Side-chain swaps in a nanobody modelled against an MmcQ/YjbR family protein

A methionine on a helix, flanked by charged side chains, marked the site on the target, an MmcQ/YjbR family DNA-binding protein. All structures and binding effects described here were computed and would need confirming by experiment.

Target sequence: MFRHCNNRKWFALIMDVPKNKLGLQGEEMLKVVDFKCDPILIGTLREEPGFFPAYHMSKDSWITVALDGSVSDDKTKMLLDMSYEATIPKTCKKRY

Starting nanobody (VHH): EVQLVESGGGLVQAGGSLRLSCVASGINISTSATAWYRQPPGNERDWVATILGDRTMYADSVKGRFTVSRDNAKNTLYLQMNSLEPEDTATYYCWDNRNKIWGQGTLVTVSS

Here is the predicted structure of the unmutated complex.
């Protein structure tokens, strides 16, 4: 669980989810991360391997990403940074 | 005032190439996630490509054909579009993730 320093808003949530809860076959646990994400970007990404409609969070503004190697580390890091950037309060930015 | 201004759209035949530009003012795009989106006629806006720092990501439909890049000295985002298909016909928009602003769009029409 990752929060901003000043407003305590979530921008990332790591969890283990059974594969069948993500629409996959089996009950094996899959490590995933949820990111806050623009709804239009979500619409495209959820059609790609390793992306799923948000588990546990609002499907309108969050996306679930598999941490099993199906999504590249670069793409995952970009999505993390974009979620952080989009949710950072102006007060926290001003201090830097 | 933060502004994004796209240019470079036009009519091009299938198989052709086109380069779009997005000039930013009031922000430093070298420190922001900036992106291209497109809206085909009569359809919803779709994501195309994003650049943040030295990392890029692309929609599967354009991977290998489109390249997003940035010129920090000109504060300009580019989209190089190669091997264009009629399905690429859309209004292309520049987006800044930090300020959550859109450009006005530039129309690309790909004829068969």
């Amino acid at each position: 669980m990752f929060r901003h320093c000043n407003n305590r808003k979530w921008f990332a949530l790591i969890m283990d989810v059974p594969k069948n809860k993500l629409g996959l076959q089996g009950e094996e646990m899959l490590k995933v991360v949820d990111f806050k994400c623009d709804p239009i970007l979500i619409g495209t990404l959820r059609e790609e391997p390793g992306f799923f409609p948000a588990y546990h969070m609002s499907k309108d503004s969050w996306i679930t990403v598999a941490l099993d190697g199906s999504v590249s580390d670069d793409k995952t890091k970009m999505l993390l940074d974009m979620s952080y950037e989009a949710t950072i309060p102006k007060t926290c930015k001003k201090r830097y | 005032e933060v502004q994004l201004v796209e240019s470079g759209g036009g009519l091009v035949q299938a198989g052709g190439s086109l380069r779009l530009s997005c000039v930013a003012s009031g922000i430093n795009i070298s420190t922001s996630a900036t992106a291209w989106y497109r809206q085909p006629p009569g359809n919803e806006r779709d994501w195309v490509a994003t650049i943040l720092g030295d990392r890029t990501m692309y929609a599967d439909s354009v991977k290998g054909r489109f390249t997003v890049s940035r010129d920090n000295a000109k504060n300009t985002l580019y989209l190089q579009m190669n091997s264009l298909e009629p399905e690429d016909t859309a209004t292309y928009y520049c987006w800044d993730n930090r300020n959550k602003i859109w450009g006005q769009g530039t129309l690309v029409t790909v004829s068969s």

Residues were numbered sequentially along each chain, not by an antibody scheme. The target's methionine, M78, shared its helix with D74, K75, K77, D81, M82 and E85. The binder's CDR2 lay against this helix, CDR1 and CDR3 reached E85, and the framework covered target I40, L41, T44 and L45. Every swap was made in the binder, on the best design so far, called the reference.

In round 1, R55S ranked worse than the starting design and was dropped. This CDR2 arginine had lain against target D74, K77 and M78, forming a salt bridge with D74 despite the nearby positive charge of K77. The variant could not be placed reliably on the target. Serine has neither the reach nor the charge of arginine, which may explain the loss.

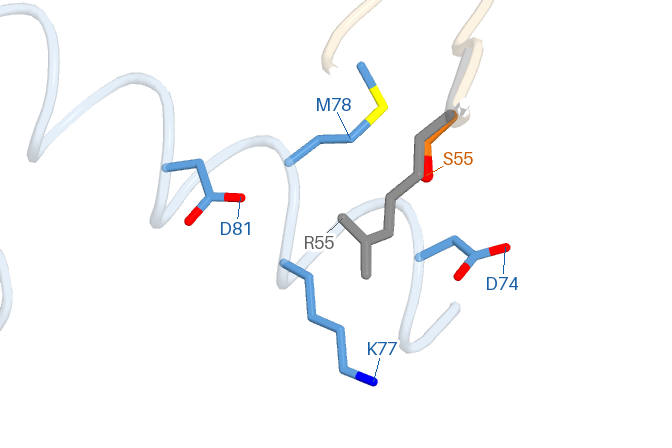
R55S overlaid on the reference pose near target D74, K77, M78 and D81, with the old side chain gray, the new one orange and target residues blue. In every panel, a dashed line is a polar contact in that particular model; a bond that most other predictions lack is treated as absent in the text.

Round 2 combined A33G+I51D+L52M and ranked far worse. In CDR1, A33 had rested on target M82 and made a backbone hydrogen bond to E85. In CDR2, I51 had grazed target M78 and L52 had leaned on D81. No dependable binding position emerged. Glycine removes a methyl group and loosens the backbone, and aspartate puts a charge in place of a hydrophobic side chain, but no single swap could be blamed.

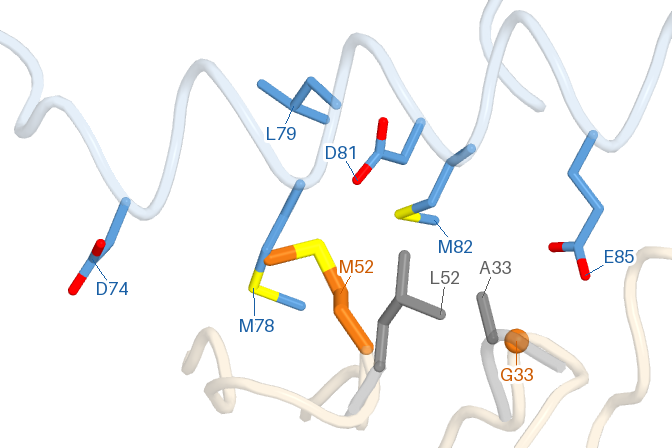
L52M and A33G overlaid on the reference pose, with target M78, D81, M82 and E85.

T56Y, in round 3, left the ranking about the same and was not kept. Threonine and tyrosine at this CDR2 position each only brushed target M78, so the added ring apparently found little surface to use.

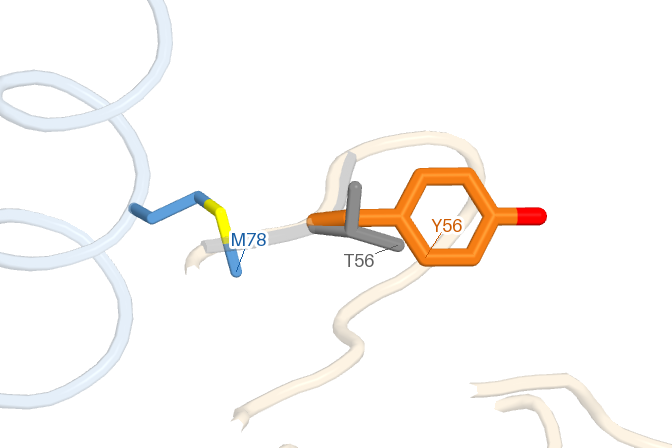
T56Y beside target M78.

Round 4 tried R55M, which ranked far worse. Methionine is long enough that it might lie along target K77 and M78, but it cannot replace the salt bridge to D74, and the variant's placement was uncertain. Taken with the serine result, this suggested that length alone was no substitute for arginine's charged tip.

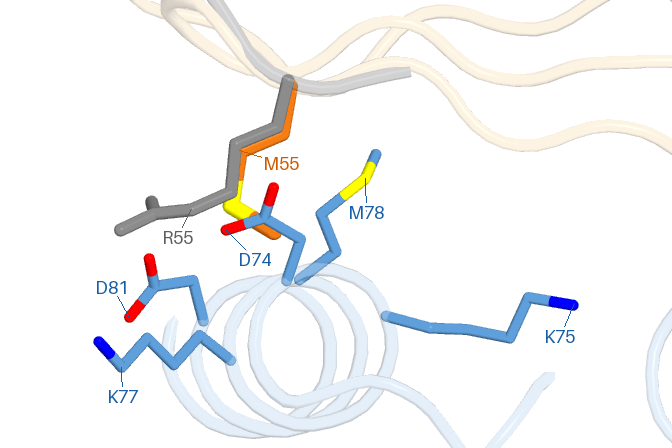
R55M overlaid on the reference pose, with target D74, K77 and M78.

With L52V in round 5, the design ranked better and became the reference. Leucine had contacted target D81, whereas valine sat against M78 and M82 as well. The compact, branched side chain probably fitted more closely against the methionines. Elsewhere, binder Y37 gained a hydrogen bond to target D38, while binder M57 lost its packing with target L79 and M82, as did binder D60 with target E48.

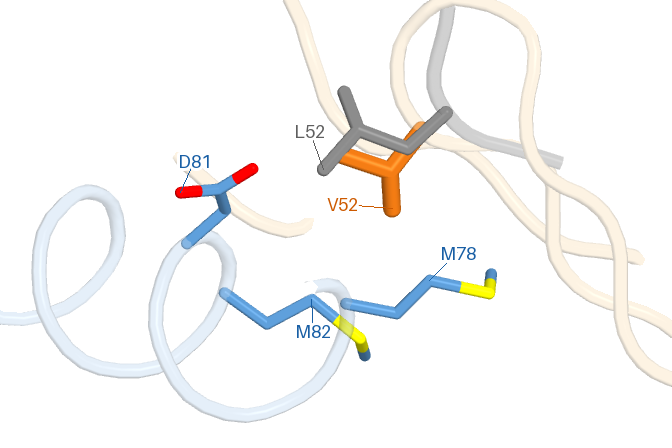
L52V with target M78, D81 and M82.

M57I ranked far worse in round 6. This CDR2 methionine had rested on target M78, and with isoleucine the complex had no trustworthy arrangement. Isoleucine branches close to the backbone and may have adapted poorly to this reference's fit, though the contacts did not establish that.

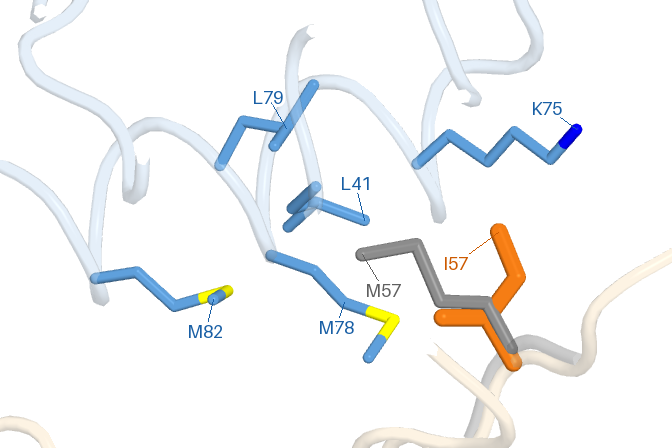
M57I overlaid on the reference pose, with target L41, K75, M78, L79 and M82.

Round 7, N97Q, also ranked far worse. From CDR3, N97 had lain against target M82 and hydrogen-bonded to both its backbone and E85. The variant was not docked with any certainty. Glutamine carries the same amide one carbon farther out, which could have spoiled those bonds with the binder seated as it was.

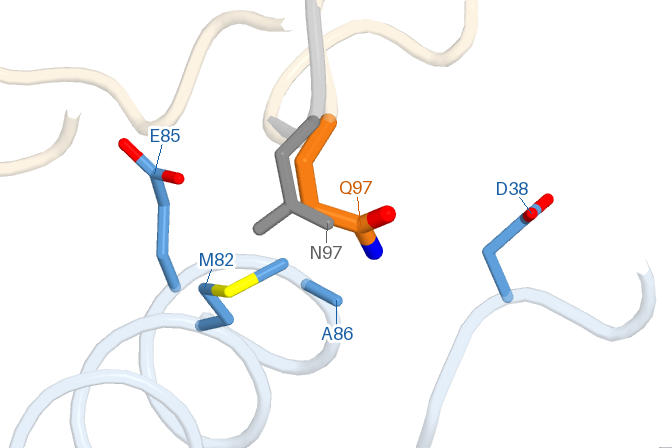
N97Q overlaid on the reference pose, with target D38, M82, E85 and A86.

In round 8, T50P+T56V+R98F ranked far worse. In CDR2, T50 had touched target M78 and M82 while T56 was peripheral, and in CDR3, R98 had lain against target E85 and I88. The new contacts could not be read reliably. Proline may have distorted the strand, or phenylalanine may have suited the acidic E85 less than arginine did; the effects were not separable.

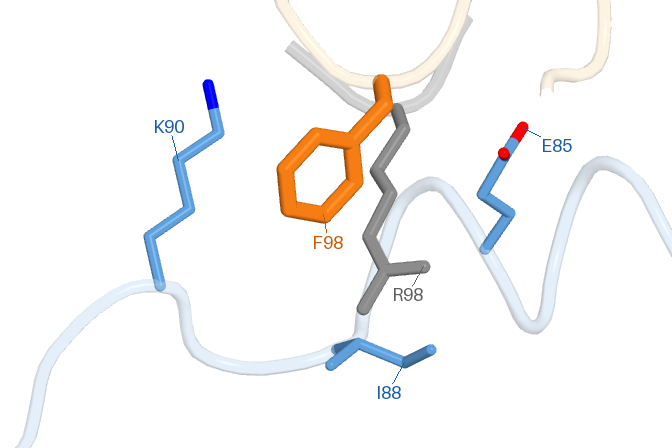
R98F with target E85, I88 and K90.

R55N+T56V+M57W, all in CDR2, ranked far worse in round 9. The swaps removed the arginine that paired with target D74 and put a bulky ring where binder M57 had met target M78. No convincing complex resulted. Earlier rounds made the loss of R55 a plausible cause, without clearing the other swaps.

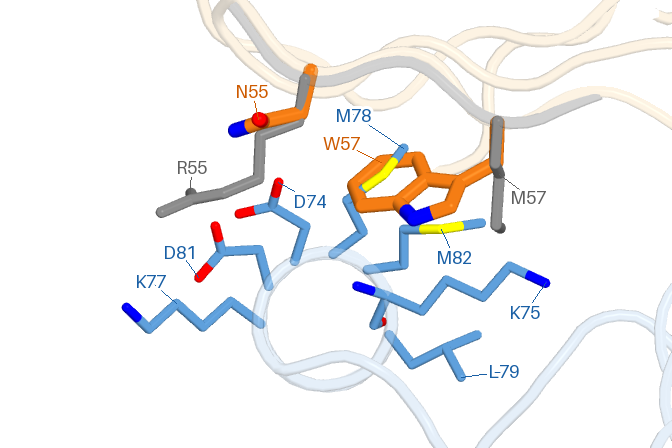
M57W and R55N overlaid on the reference pose, with target D74, K75, K77 and M78.

Round 10 introduced I51M+V52K+N97Q, which ranked better and was carried forward as the reference. Binder K52 lay against target M78 and D81 and formed salt bridges with D81 and E85. Lysine seemed well matched here, offering a hydrocarbon stem to the methionine and a positive tip to the acids. Binder M51 only skimmed M78, and Q97 kept the packing and backbone hydrogen bond with target M82 but not the bond to E85.

The binder also shifted. Its A33 settled against target M82 and lost the backbone bond to E85, and its W47 gained contact with target L45 and a backbone hydrogen bond to T44. Binder Y37 lost its bond to target D38, and binder R45 left target I40. The shift may explain why N97Q was now tolerated, but the gain belonged to the swaps as a set.

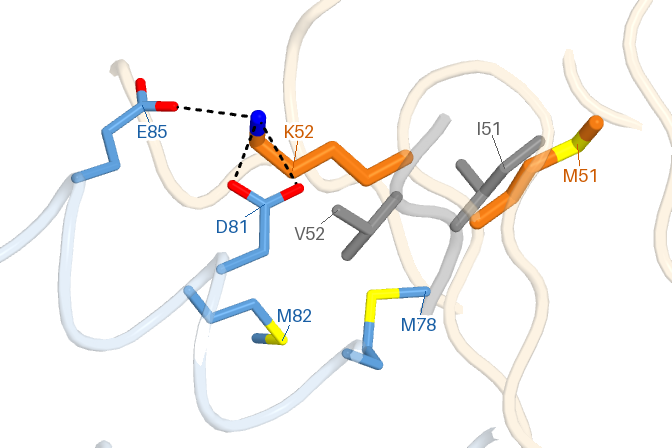
V52K and I51M with target M78, D81, M82 and E85.

Against this reference, K52Y ranked far worse in round 11. Tyrosine could not reproduce lysine's salt bridges to target D81 and E85, and the model gave no settled position for the binder. Both the lost charge and the rigid ring may have contributed.

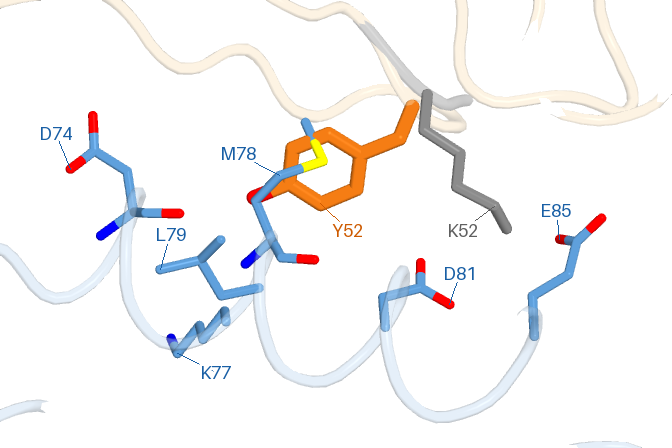
K52Y overlaid on the reference pose, with target M78, D81 and E85.

Round 12 made the swap R55Y and ranked far worse. In this reference the arginine lay along target K77 and M78, without its earlier salt bridge to D74. Tyrosine made only glancing contact with those residues, although binder R45 returned to target I40. Arginine's value therefore seemed to include the packing of its flexible chain as well as its charge.

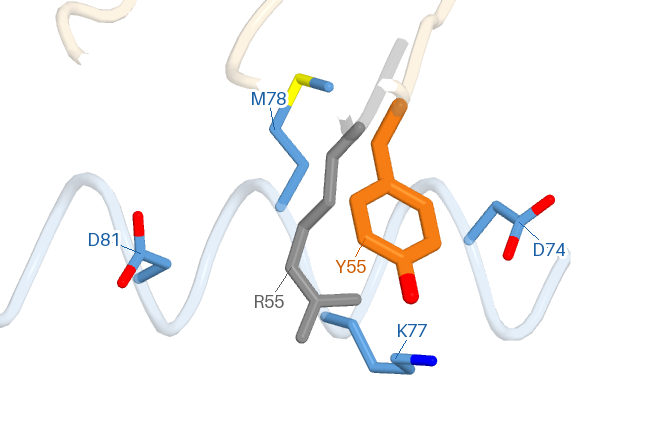
R55Y with target D74, K77, M78 and D81.

K52N, in round 13, likewise ranked far worse. Asparagine is short and neutral, so it could form neither salt bridge with target D81 and E85, and the binding geometry was left unresolved. Since a small polar residue fared poorly too, bulk alone was unlikely to explain the tyrosine result.

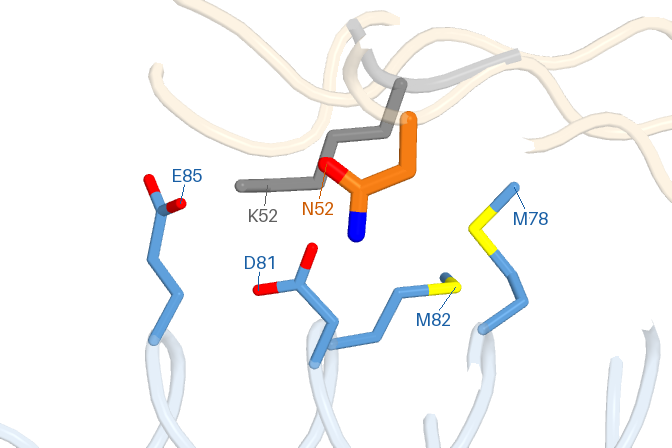
K52N overlaid on the reference pose, with target M78, D81, M82 and E85.

Round 14 repeated M57I, and this time it ranked better and became the reference. Methionine had contacted target K75, M78 and L79, whereas isoleucine met D74, K75 and M78. Binder R55 regained its packing and salt bridge with target D74, and binder R45 again reached target I40, while K52 gave up its bridge to target E85. The same swap had ranked far worse in round 6, so the swaps and shift of round 10 had presumably created a setting that suited the branched side chain.

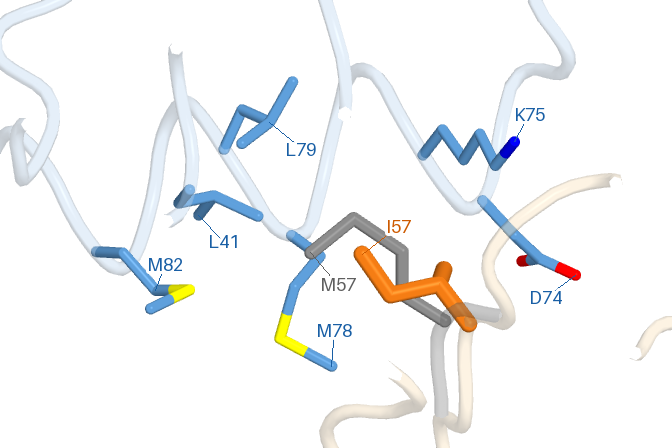
M57I with target D74, K75, M78 and L79.

In round 15, T50F ranked far worse. Phenylalanine touched target M78 and M82 just as threonine had, but binder A33 lost contact with M82, and W95 in CDR3 lost contact with target D38. A ring can suit methionines chemically, yet here its size probably held neighbouring parts of the binder away from the surface.

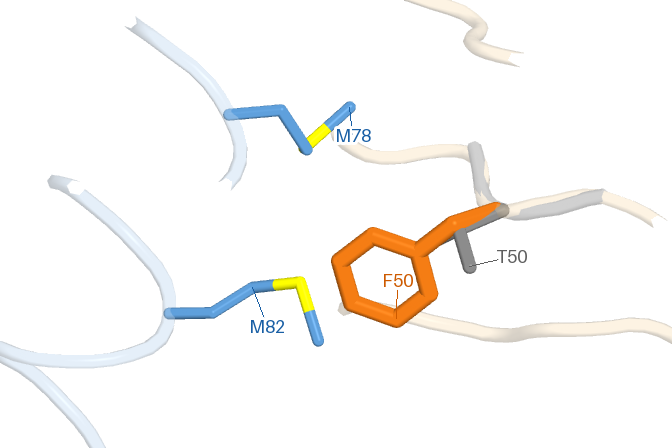
T50F with target M78 and M82.

T56R ranked worse in round 16. Arginine only grazed target D74 and M78 and formed no salt bridge of its own. Binder K52 recovered its bridge to target E85, while binder Q97 lost its packing there. These mixed changes did not clearly explain the decline.

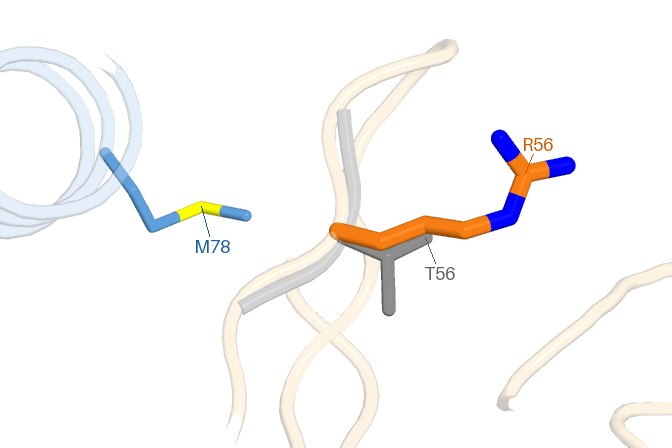
T56R beside target M78.

Round 17 tested K52H, and the design ranked far worse. Histidine stayed against target M78 and hydrogen-bonded to E85, but lysine's packing and salt bridge with D81 were gone. Binder W95 and Q97 also lost their packing with target D38 and E85, respectively. As with tyrosine and asparagine, a largely neutral side chain appeared unable to replace the charge pair.

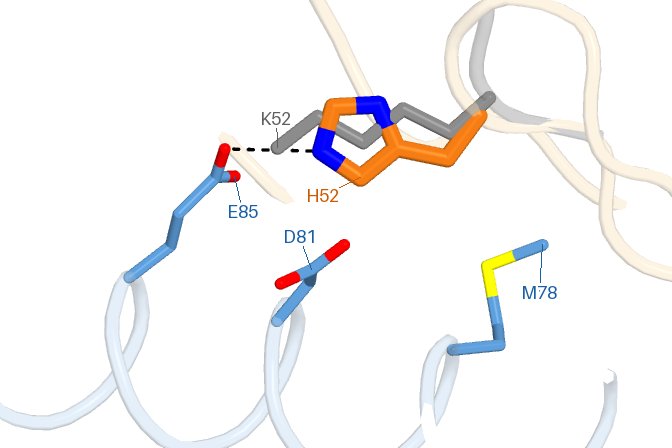
K52H with target M78, D81 and E85.

The best design overall was the reference from round 14, carrying I51M+L52K+M57I+N97Q relative to the start. It ranked far better than the starting nanobody, and its interface was predicted with confidence.

Final sequence: EVQLVESGGGLVQAGGSLRLSCVASGINISTSATAWYRQPPGNERDWVATMKGDRTIYADSVKGRFTVSRDNAKNTLYLQMNSLEPEDTATYYCWDQRNKIWGQGTLVTVSS

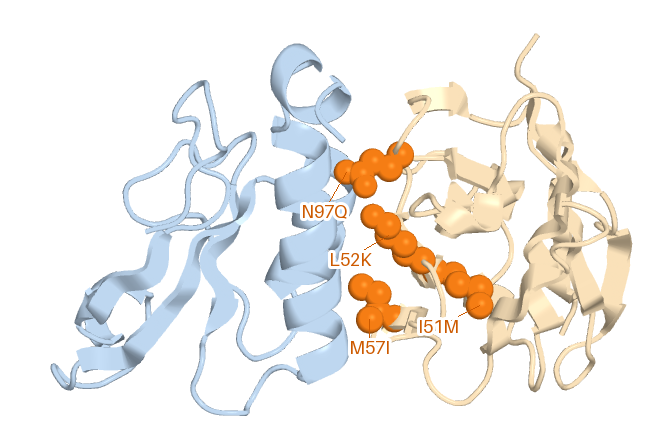
The whole final complex, with the target pale blue, the binder pale orange and side chains that differ from the start shown as orange spheres.

The predictions favored a binder that covered target M78 and M82 closely and placed positive charges at the acids beside them. In CDR2, that meant a small threonine at position 50, lysine at 52 to pair with target D81, arginine at 55 to lie along the helix and pair with target D74, and isoleucine at 57 once I51M+V52K+N97Q was present. Binder A33 and Q97 completed the cover of M82, with Q97 bonding to its backbone, while binder R98 paired with target E85 and W95 met target D38. The framework's Y37, R45, W47 and W102 covered the largely hydrophobic target patch from I40 to L45, though they were never varied.

The predictions disfavored replacing binder R55, exchanging K52 for tyrosine, asparagine or histidine, and putting a bulky ring at position 50. Larger side chains at the peripheral position 56 brought no benefit. Even conservative swaps depended on their neighbours: M57I and N97Q each ranked far worse alone on an earlier reference, yet both belonged to the design predicted to bind best.